Mutations in a minibinder against a Desulfosporosinus lacus protein

The surface covered by the binder was a largely hydrophobic helical face, together with the strand and loop beside it, on the P2 response regulator binding domain-containing protein of Desulfosporosinus lacus. All structures and binding outcomes reported here were computed predictions, not experimental measurements.

Target sequence: MMLKQAKNMEREYCITIHFEESGEADNEKALLLLYCMMKFADIIHYYPTDLVSDKECARIIKEEGFRIQFKTRYEPYELRAFFSKKCSFDIDVGI

Starting binder, 83 residues: MNKKKPINLSKEVKEAIKEFLEDTEKEVEELYKKKFLTEEDLKIAEAQYNALMFLKNSLGVKSPAIDILIQFLKLIINRFKNQ

Folding the sequences together gives this model.
């Protein structure tokens, strides 16, 4: 039974996050989200990539959402619980 | 690293980088949560920023985690300059 956890249960996800319109600007929300995710996931890629210096990033996030590609050992239902506390979102399973 | 013991470059360096990144994540969060940043906070943020840039540019450690932390530190430093 211990071997099932050593079975390399890492899963790759691609998600799109749409932030609610309260609080910080969307680029700051995206950076905070990435920071929280670093604690349990290996972040592979995210778009837009320049969250601080690019004036267009907040507009891109508001219009297209914030896209994140990452690996984690957690299952989809655990991720949905995490994201439902932070933001509304759409998950693109399968990349 | 203590007492001039031989360093296993790949293994010991990788562990030191991992510990540094874990510590840096905690320190960056604490700096971000502060409403008012002191000059000492700025010095800490700049030191962390320079260390991460060294990992990225001089040691060639490529990682989205490093890039995320660098961007957080840019936000913190910019906030100090604007308060």
């Amino acid at each position: 039974m211990m071997l099932k956890q050593a079975k390399n249960m890492e899963r790759e996800y691609c998600i799109t996050i749409h932030f609610e319109e309260s609080g910080e600007a969307d680029n700051e929300k995206a950076l905070l989200l990435l920071y929280c995710m670093m604690k349990f996931a290996d972040i592979i890629h995210y778009y837009p990539t320049d969250l601080v210096s690019d004036k267009e990033c907040a507009r891109i996030i508001k219009e297209e959402g914030f896209r994140i590609q990452f690996k984690t050992r957690y299952e989809p239902y655990e991720l949905r619980a995490f994201f439902s506390k932070k933001c509304s979102f759409d998950i693109d399973v399968g990349i | 690293m203590n007492k001039k013991k031989p360093i296993n470059l790949s293994k010991e360096v990788k562990e030191a980088i991992k510990e540094f990144l874990e510590d840096t994540e905690k320190e960056v969060e604490e700096l971000y949560k502060k409403k008012f940043l002191t000059e000492e906070d700025l010095k800490i943020a700049e030191a962390q920023y320079n260390a991460l840039m060294f990992l990225k540019n001089s040691l060639g450690v490529k990682s989205p985690a490093i890039d995320i932390l660098i961007q957080f530190l840019k936000l913190i430093i910019n906030r100090f300059k604007n308060q």

Helix 1 of the binder lay against target L32, Y35, M38 and K39. Helix 3 ran from target I43 and Y46, across the helical face, to E28 and the loop bearing V52. Each round mutated the best design so far, termed the parent sequence, and was compared with it.

Round 1. The mutation evaluated was L to K at position 75, and the variant was predicted to bind about as tightly as the parent sequence. In helix 3, L75 had packed against target E28 and L31, whereas the lysine formed a salt bridge with E28 and leaned on V52. The new contacts apparently only offset the old, and leucine was retained.

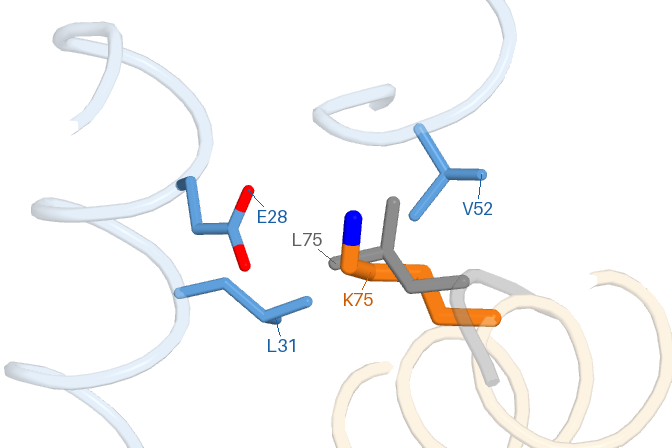
L to K at position 75 beside target E28, L31 and V52, with the old side chain in gray, the new in orange and target residues in blue. Dashes in these pictures mark polar contacts in a single prediction; the discussion ignores those that don't recur across predictions.

Round 2. With A to S at position 65, the modelled interaction was essentially unaffected. Both small side chains only grazed target M38 from helix 3, and the hydroxyl found no partner on the target. Alanine stayed.

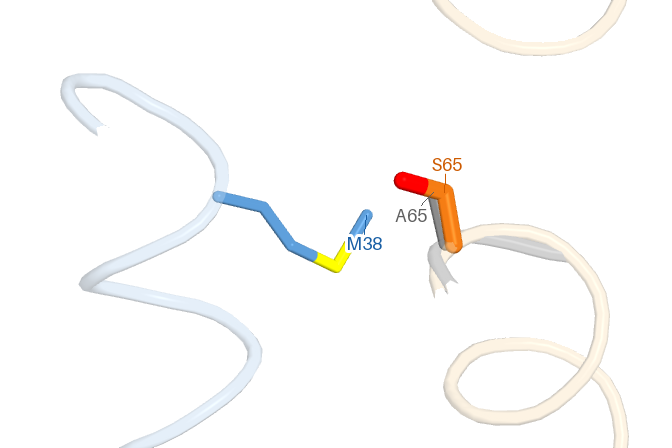
A to S at position 65, near target M38.

Round 3. When I was changed to Y at position 68, predicted binding fell sharply. I68, in helix 3, had nestled among target L34, M38, I43 and Y46. The variant could not be placed on the target with confidence, so its contacts were unknown, but the ring was plausibly too large for this hydrophobic pocket. The mutation was discarded.

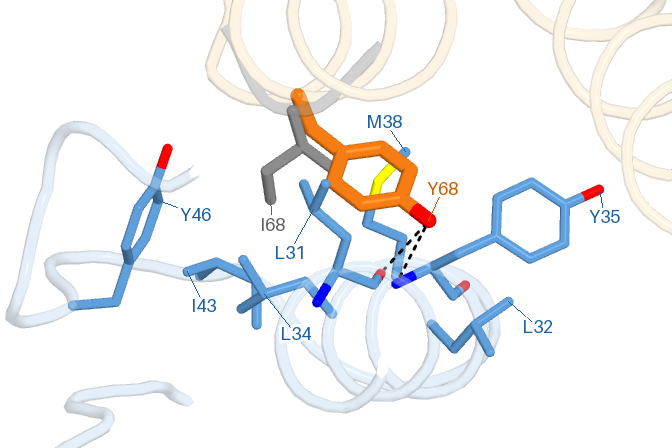
I to Y at position 68, with target residues including L34, M38, I43 and Y46.

Round 4. According to the prediction, P to T at position 6 together with E to M at position 25 made the binder far better at holding the target. Both lay in helix 1, where neither residue at position 6 made lasting contact with the target. M25, like E25, packed against target Y35 and M38 and made a backbone hydrogen bond to Y35. Methionine may have suited these nonpolar neighbours better than a charged group, and removing proline may have steadied the helix, but the two effects were not separated. The double mutant became the parent sequence.

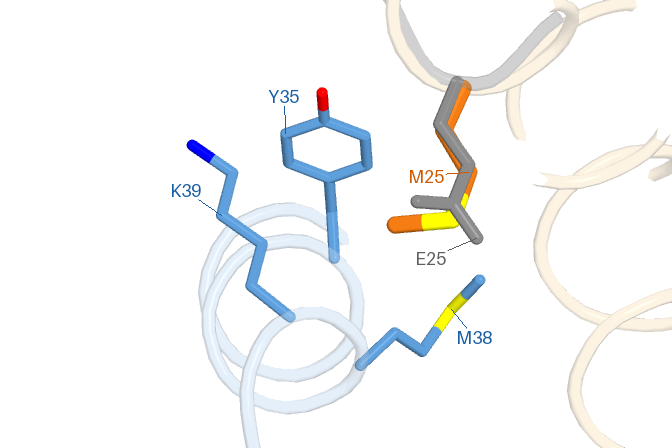
E to M at position 25, beside target Y35, M38 and K39.

Round 5. The computed consequence of F to L at position 72 was stronger binding. F72 had reached from helix 3 to target L31, L32 and Y35, while leucine touched only L31 and Y35. Since a contact was lost, the gain may have reflected an easier fit of the smaller side chain against the target helix. L72 was carried forward.

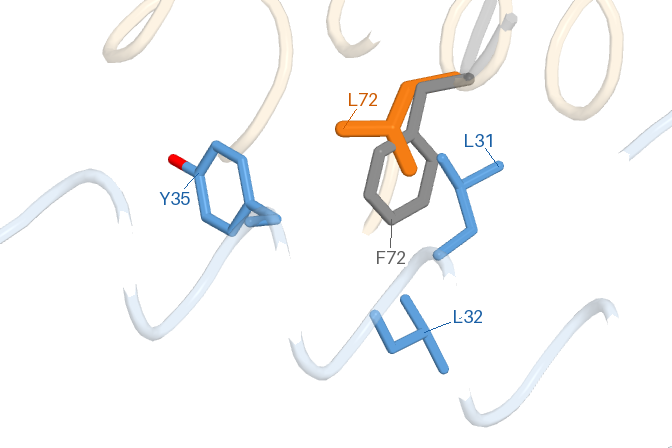
F to L at position 72, against target L31, L32 and Y35.

Round 6. Evaluation of L to I at position 75 gave a binder predicted to be about as tight as the parent sequence. Leucine by then contacted target E28, L31 and V52, and isoleucine kept only V52. The position seemed tolerant of which neighbours it touched. The parent sequence was unchanged.

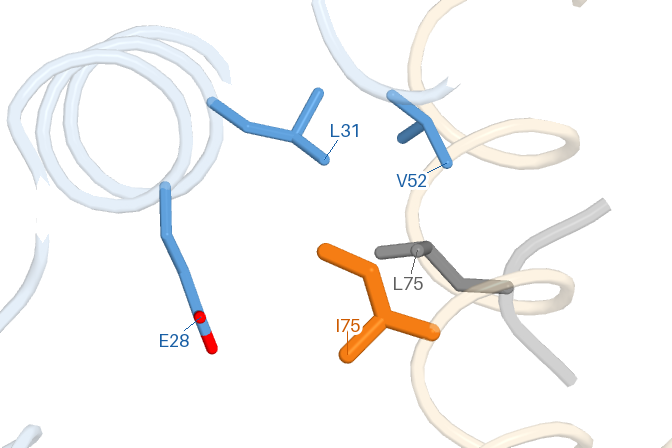
L to I at position 75, near target E28, L31 and V52.

Round 7. With Q to G at position 71 and N to M at position 78, both in helix 3, the modelled interaction suffered heavily. Q71 had packed against target L31 and V52 and hydrogen bonded to Y46 and the backbone of T49 and L51. Glycine lost those bonds and nearly all the packing, and it also tends to destabilize helices. Position 78 merely brushed V52 before and after. Loss of the glutamine was the likelier cause, although it was not tested alone, and both mutations were dropped.

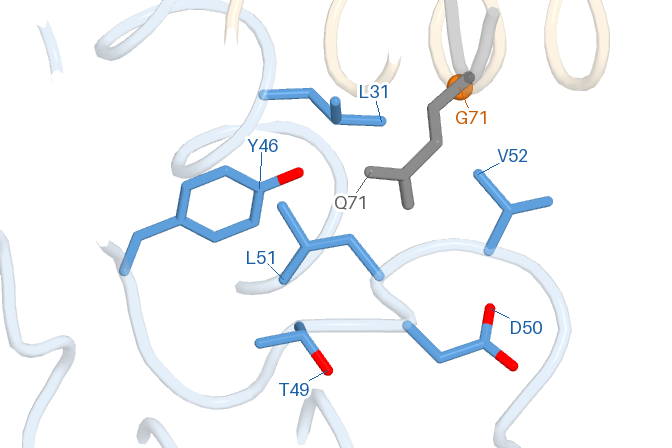
Q to G at position 71, with target L31, Y46 and the loop from T49 to V52.

Round 8. On changing A to I at position 65, predicted binding went down. Isoleucine packed against target M38, which alanine had hardly reached, but binder P64 lost target I44 and binder I68 lost target I43. The added bulk probably nudged helix 3 away from the target strand. Alanine was kept.

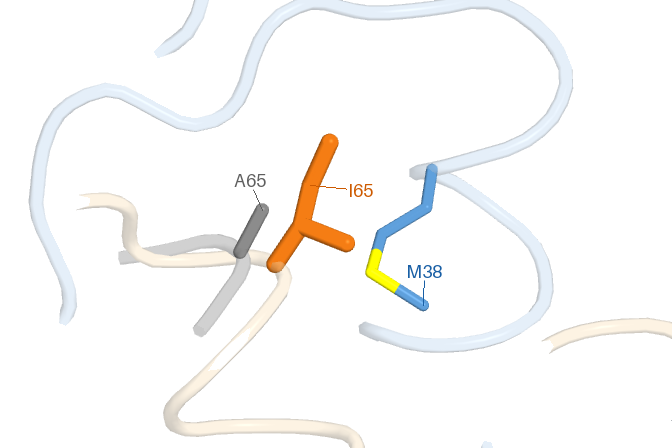
A to I at position 65, next to target M38.

Round 9. In the prediction, L to F at position 69 made the binder worse at holding the target. Both side chains rested on target M38 from helix 3, so the contacts did not explain the decline. The rigid ring may have fitted less well, and it was not adopted.

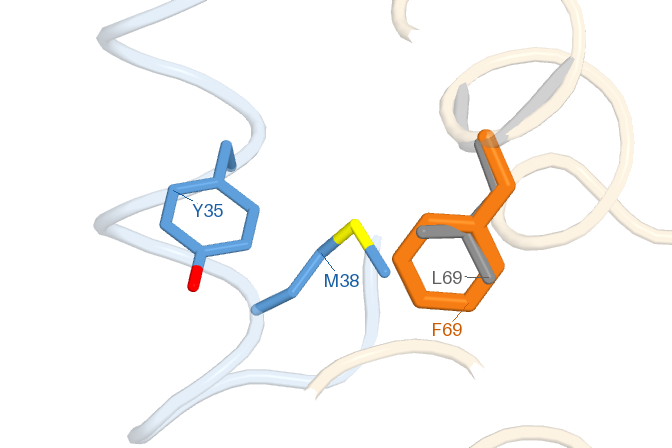
L to F at position 69, near target Y35 and M38.

Round 10. The computed consequence of I to F at position 68 was greatly weakened binding. As with tyrosine, no reliable bound arrangement emerged. Because phenylalanine lacks the hydroxyl, ring size or shape was the likely obstacle among target L34, M38, I43 and Y46. I68 remained.

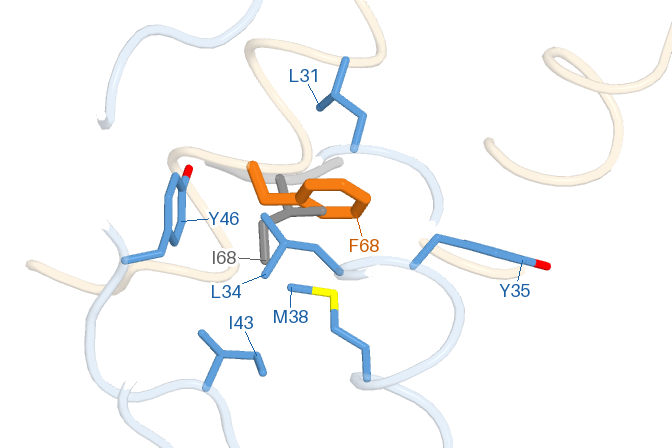
I to F at position 68, with target residues including L34, M38, I43 and Y46.

Round 11. The mutation L to A at position 75 yielded a binder predicted to be looser than the parent sequence. Packing against target E28, L31 and V52 shrank to a marginal contact with L31. Taken with the lysine and isoleucine variants, this suggested that the position needed enough bulk to reach the target, with some freedom in chemistry. Leucine stayed.

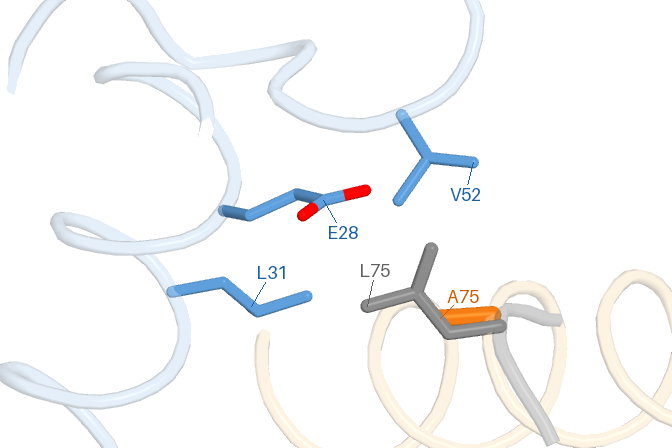
L to A at position 75, beside target E28, L31 and V52.

Round 12. With A to Y at position 65, the modelled interaction deteriorated markedly. Where alanine had only skimmed target M38, tyrosine packed against M38, D42 and I43 and hydrogen bonded to D42 and the A41 backbone. As in round 8, however, binder P64 and I68 lost target I44 and I43, respectively. The new contacts apparently could not compensate for disturbing helix 3, and the variant was set aside.

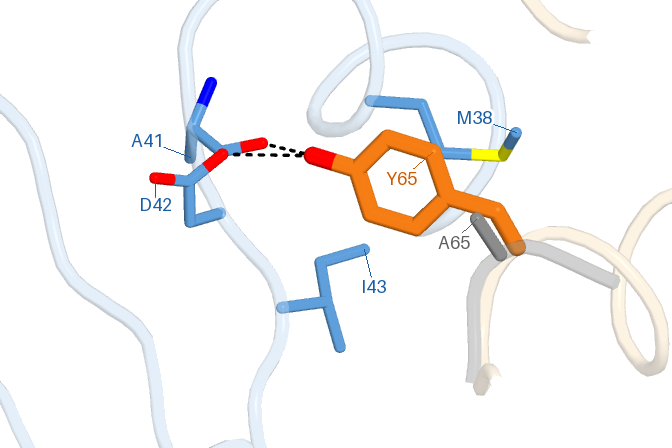
A to Y at position 65, with target M38, A41, D42 and I43.

Round 13. When E was changed to L at position 29 and Y to F at position 32, both in helix 1, predicted binding dropped steeply. L29 still packed against target Y35 but lacked the glutamate's hydrogen bond to Y35 and salt bridge with K39. F32 rested on target L32, as Y32 had. This round could not apportion the loss between the mutations, and neither was kept.

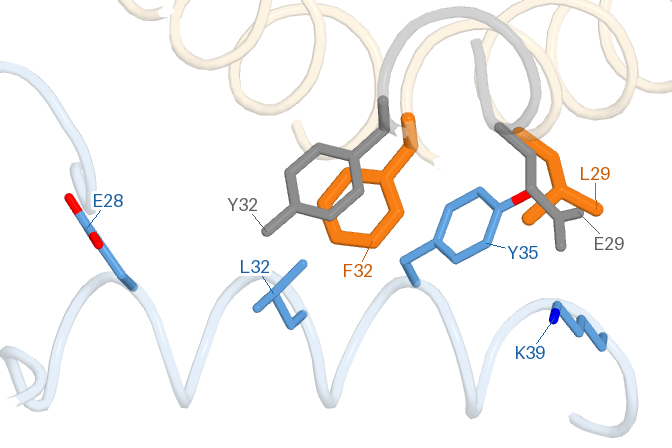
E to L at position 29 and Y to F at position 32, with target E28, L32, Y35 and K39.

Round 14. According to the prediction, E to W at position 29 made the binder better at holding the target. Tryptophan also gave up the hydrogen bond to target Y35 and the salt bridge with K39, so these were dispensable here. Its broad ring probably packed against Y35 more effectively than glutamate had. This variant became the parent sequence.

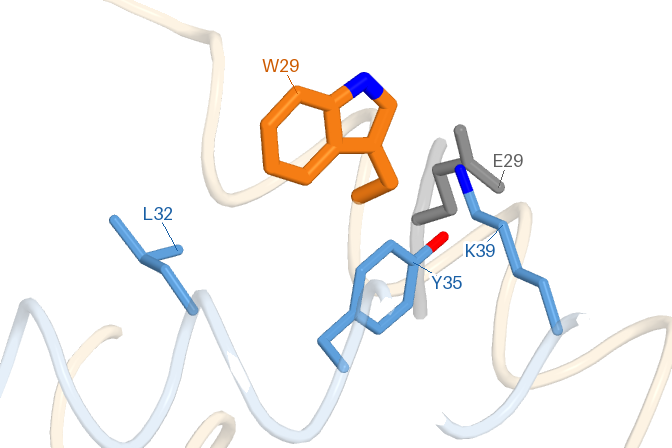
E to W at position 29, near target L32, Y35 and K39.

Round 15. The computed consequence of M to S at position 1 was preserved binding. Neither residue at this terminal loop position engaged the target steadily, consistent with the lack of effect. Methionine was retained.

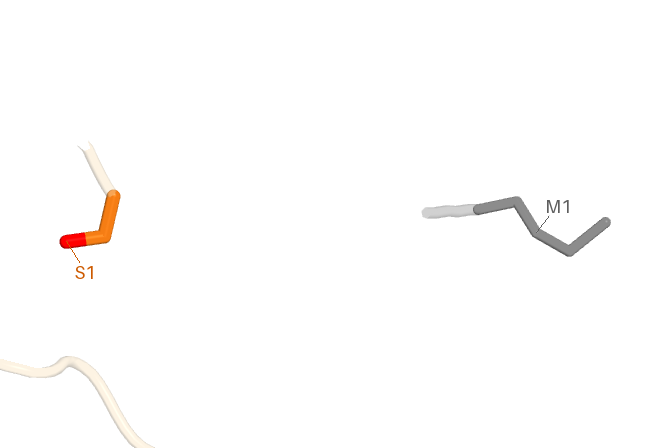
M to S at position 1, with the old binder overlaid on the new pose and no target residue close enough to draw.

Round 16. The variant with N to R at position 2 was predicted to bind about as tightly as the parent sequence. At the start of helix 1, neither side chain had a stable partner on the target, and the added charge was not carried forward.

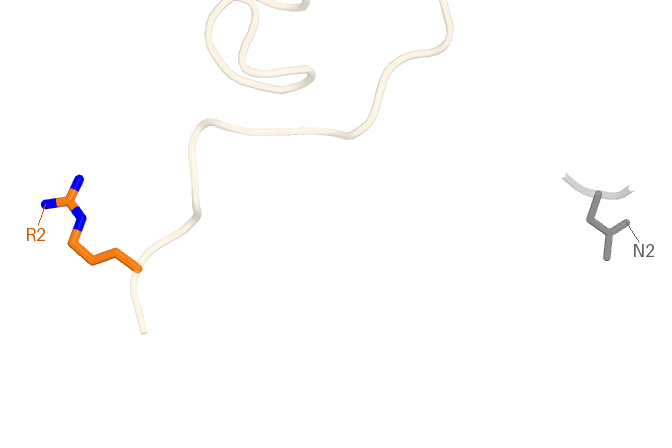
N to R at position 2, with the old binder overlaid on the new pose and no target residue within drawing range.

Round 17. With Y to F at position 32 alone, the modelled interaction suffered. In this parent sequence, Y32 hydrogen bonded to target E28 as well as packing against L32. Phenylalanine kept only the packing, and a new contact between binder M25 and target K39 did not make up the difference. The hydroxyl therefore appeared useful, and tyrosine stayed.

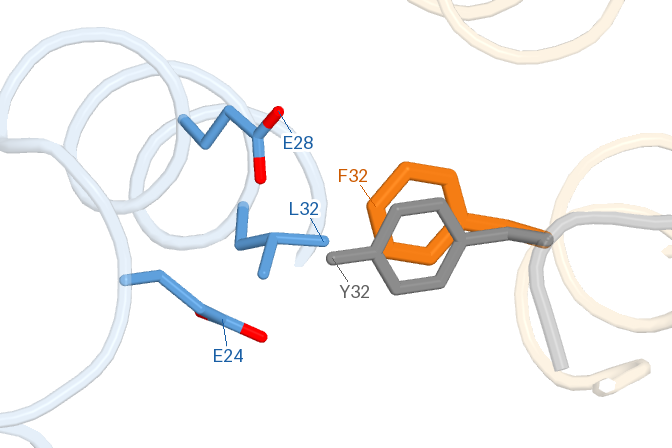
Y to F at position 32, with target E24, E28 and L32.

The best design was that of round 14, which carried T6, M25, W29 and L72. It had a confidently modelled interface and was predicted to bind far better than the starting binder.

Final binder: MNKKKTINLSKEVKEAIKEFLEDTMKEVWELYKKKFLTEEDLKIAEAQYNALMFLKNSLGVKSPAIDILIQLLKLIINRFKNQ

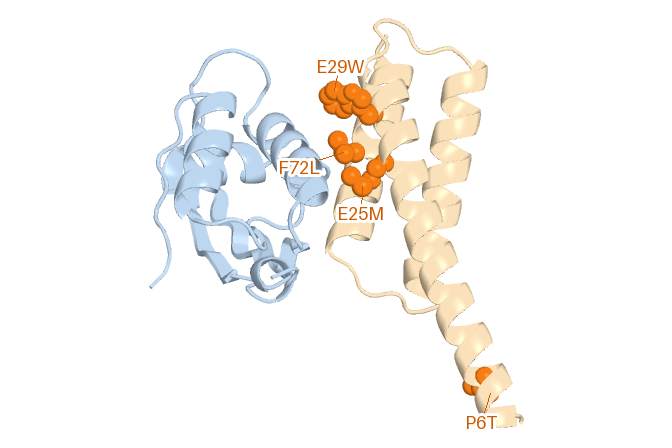
The final complex, with the target in pale blue, the binder in pale orange and side chains that differ from the start as orange spheres.

On helix 3, the predictions favored aliphatic side chains against the target's hydrophobic face: isoleucine at binder position 68 among target L34, M38, I43 and Y46, and leucines at 69 and 72 against L31, Y35 and M38. Position 75 needed more bulk than alanine, while position 65 needed to stay small, probably so that P64 and I68 could reach the target strand. The best design also kept Q71, whose amide bonded to target Y46 and the adjoining loop backbone.

On helix 1, the predictions favored tryptophan at 29 against target Y35, tyrosine at 32 with its hydroxyl toward target E28, and methionine at 25, though only as tested together with T6. The changes to avoid were aromatic rings at 68 and 69, a return to phenylalanine at 72, bulk at 65, alanine at 75, loss of the hydroxyl at 32 and, probably, removal of the side chain at 71.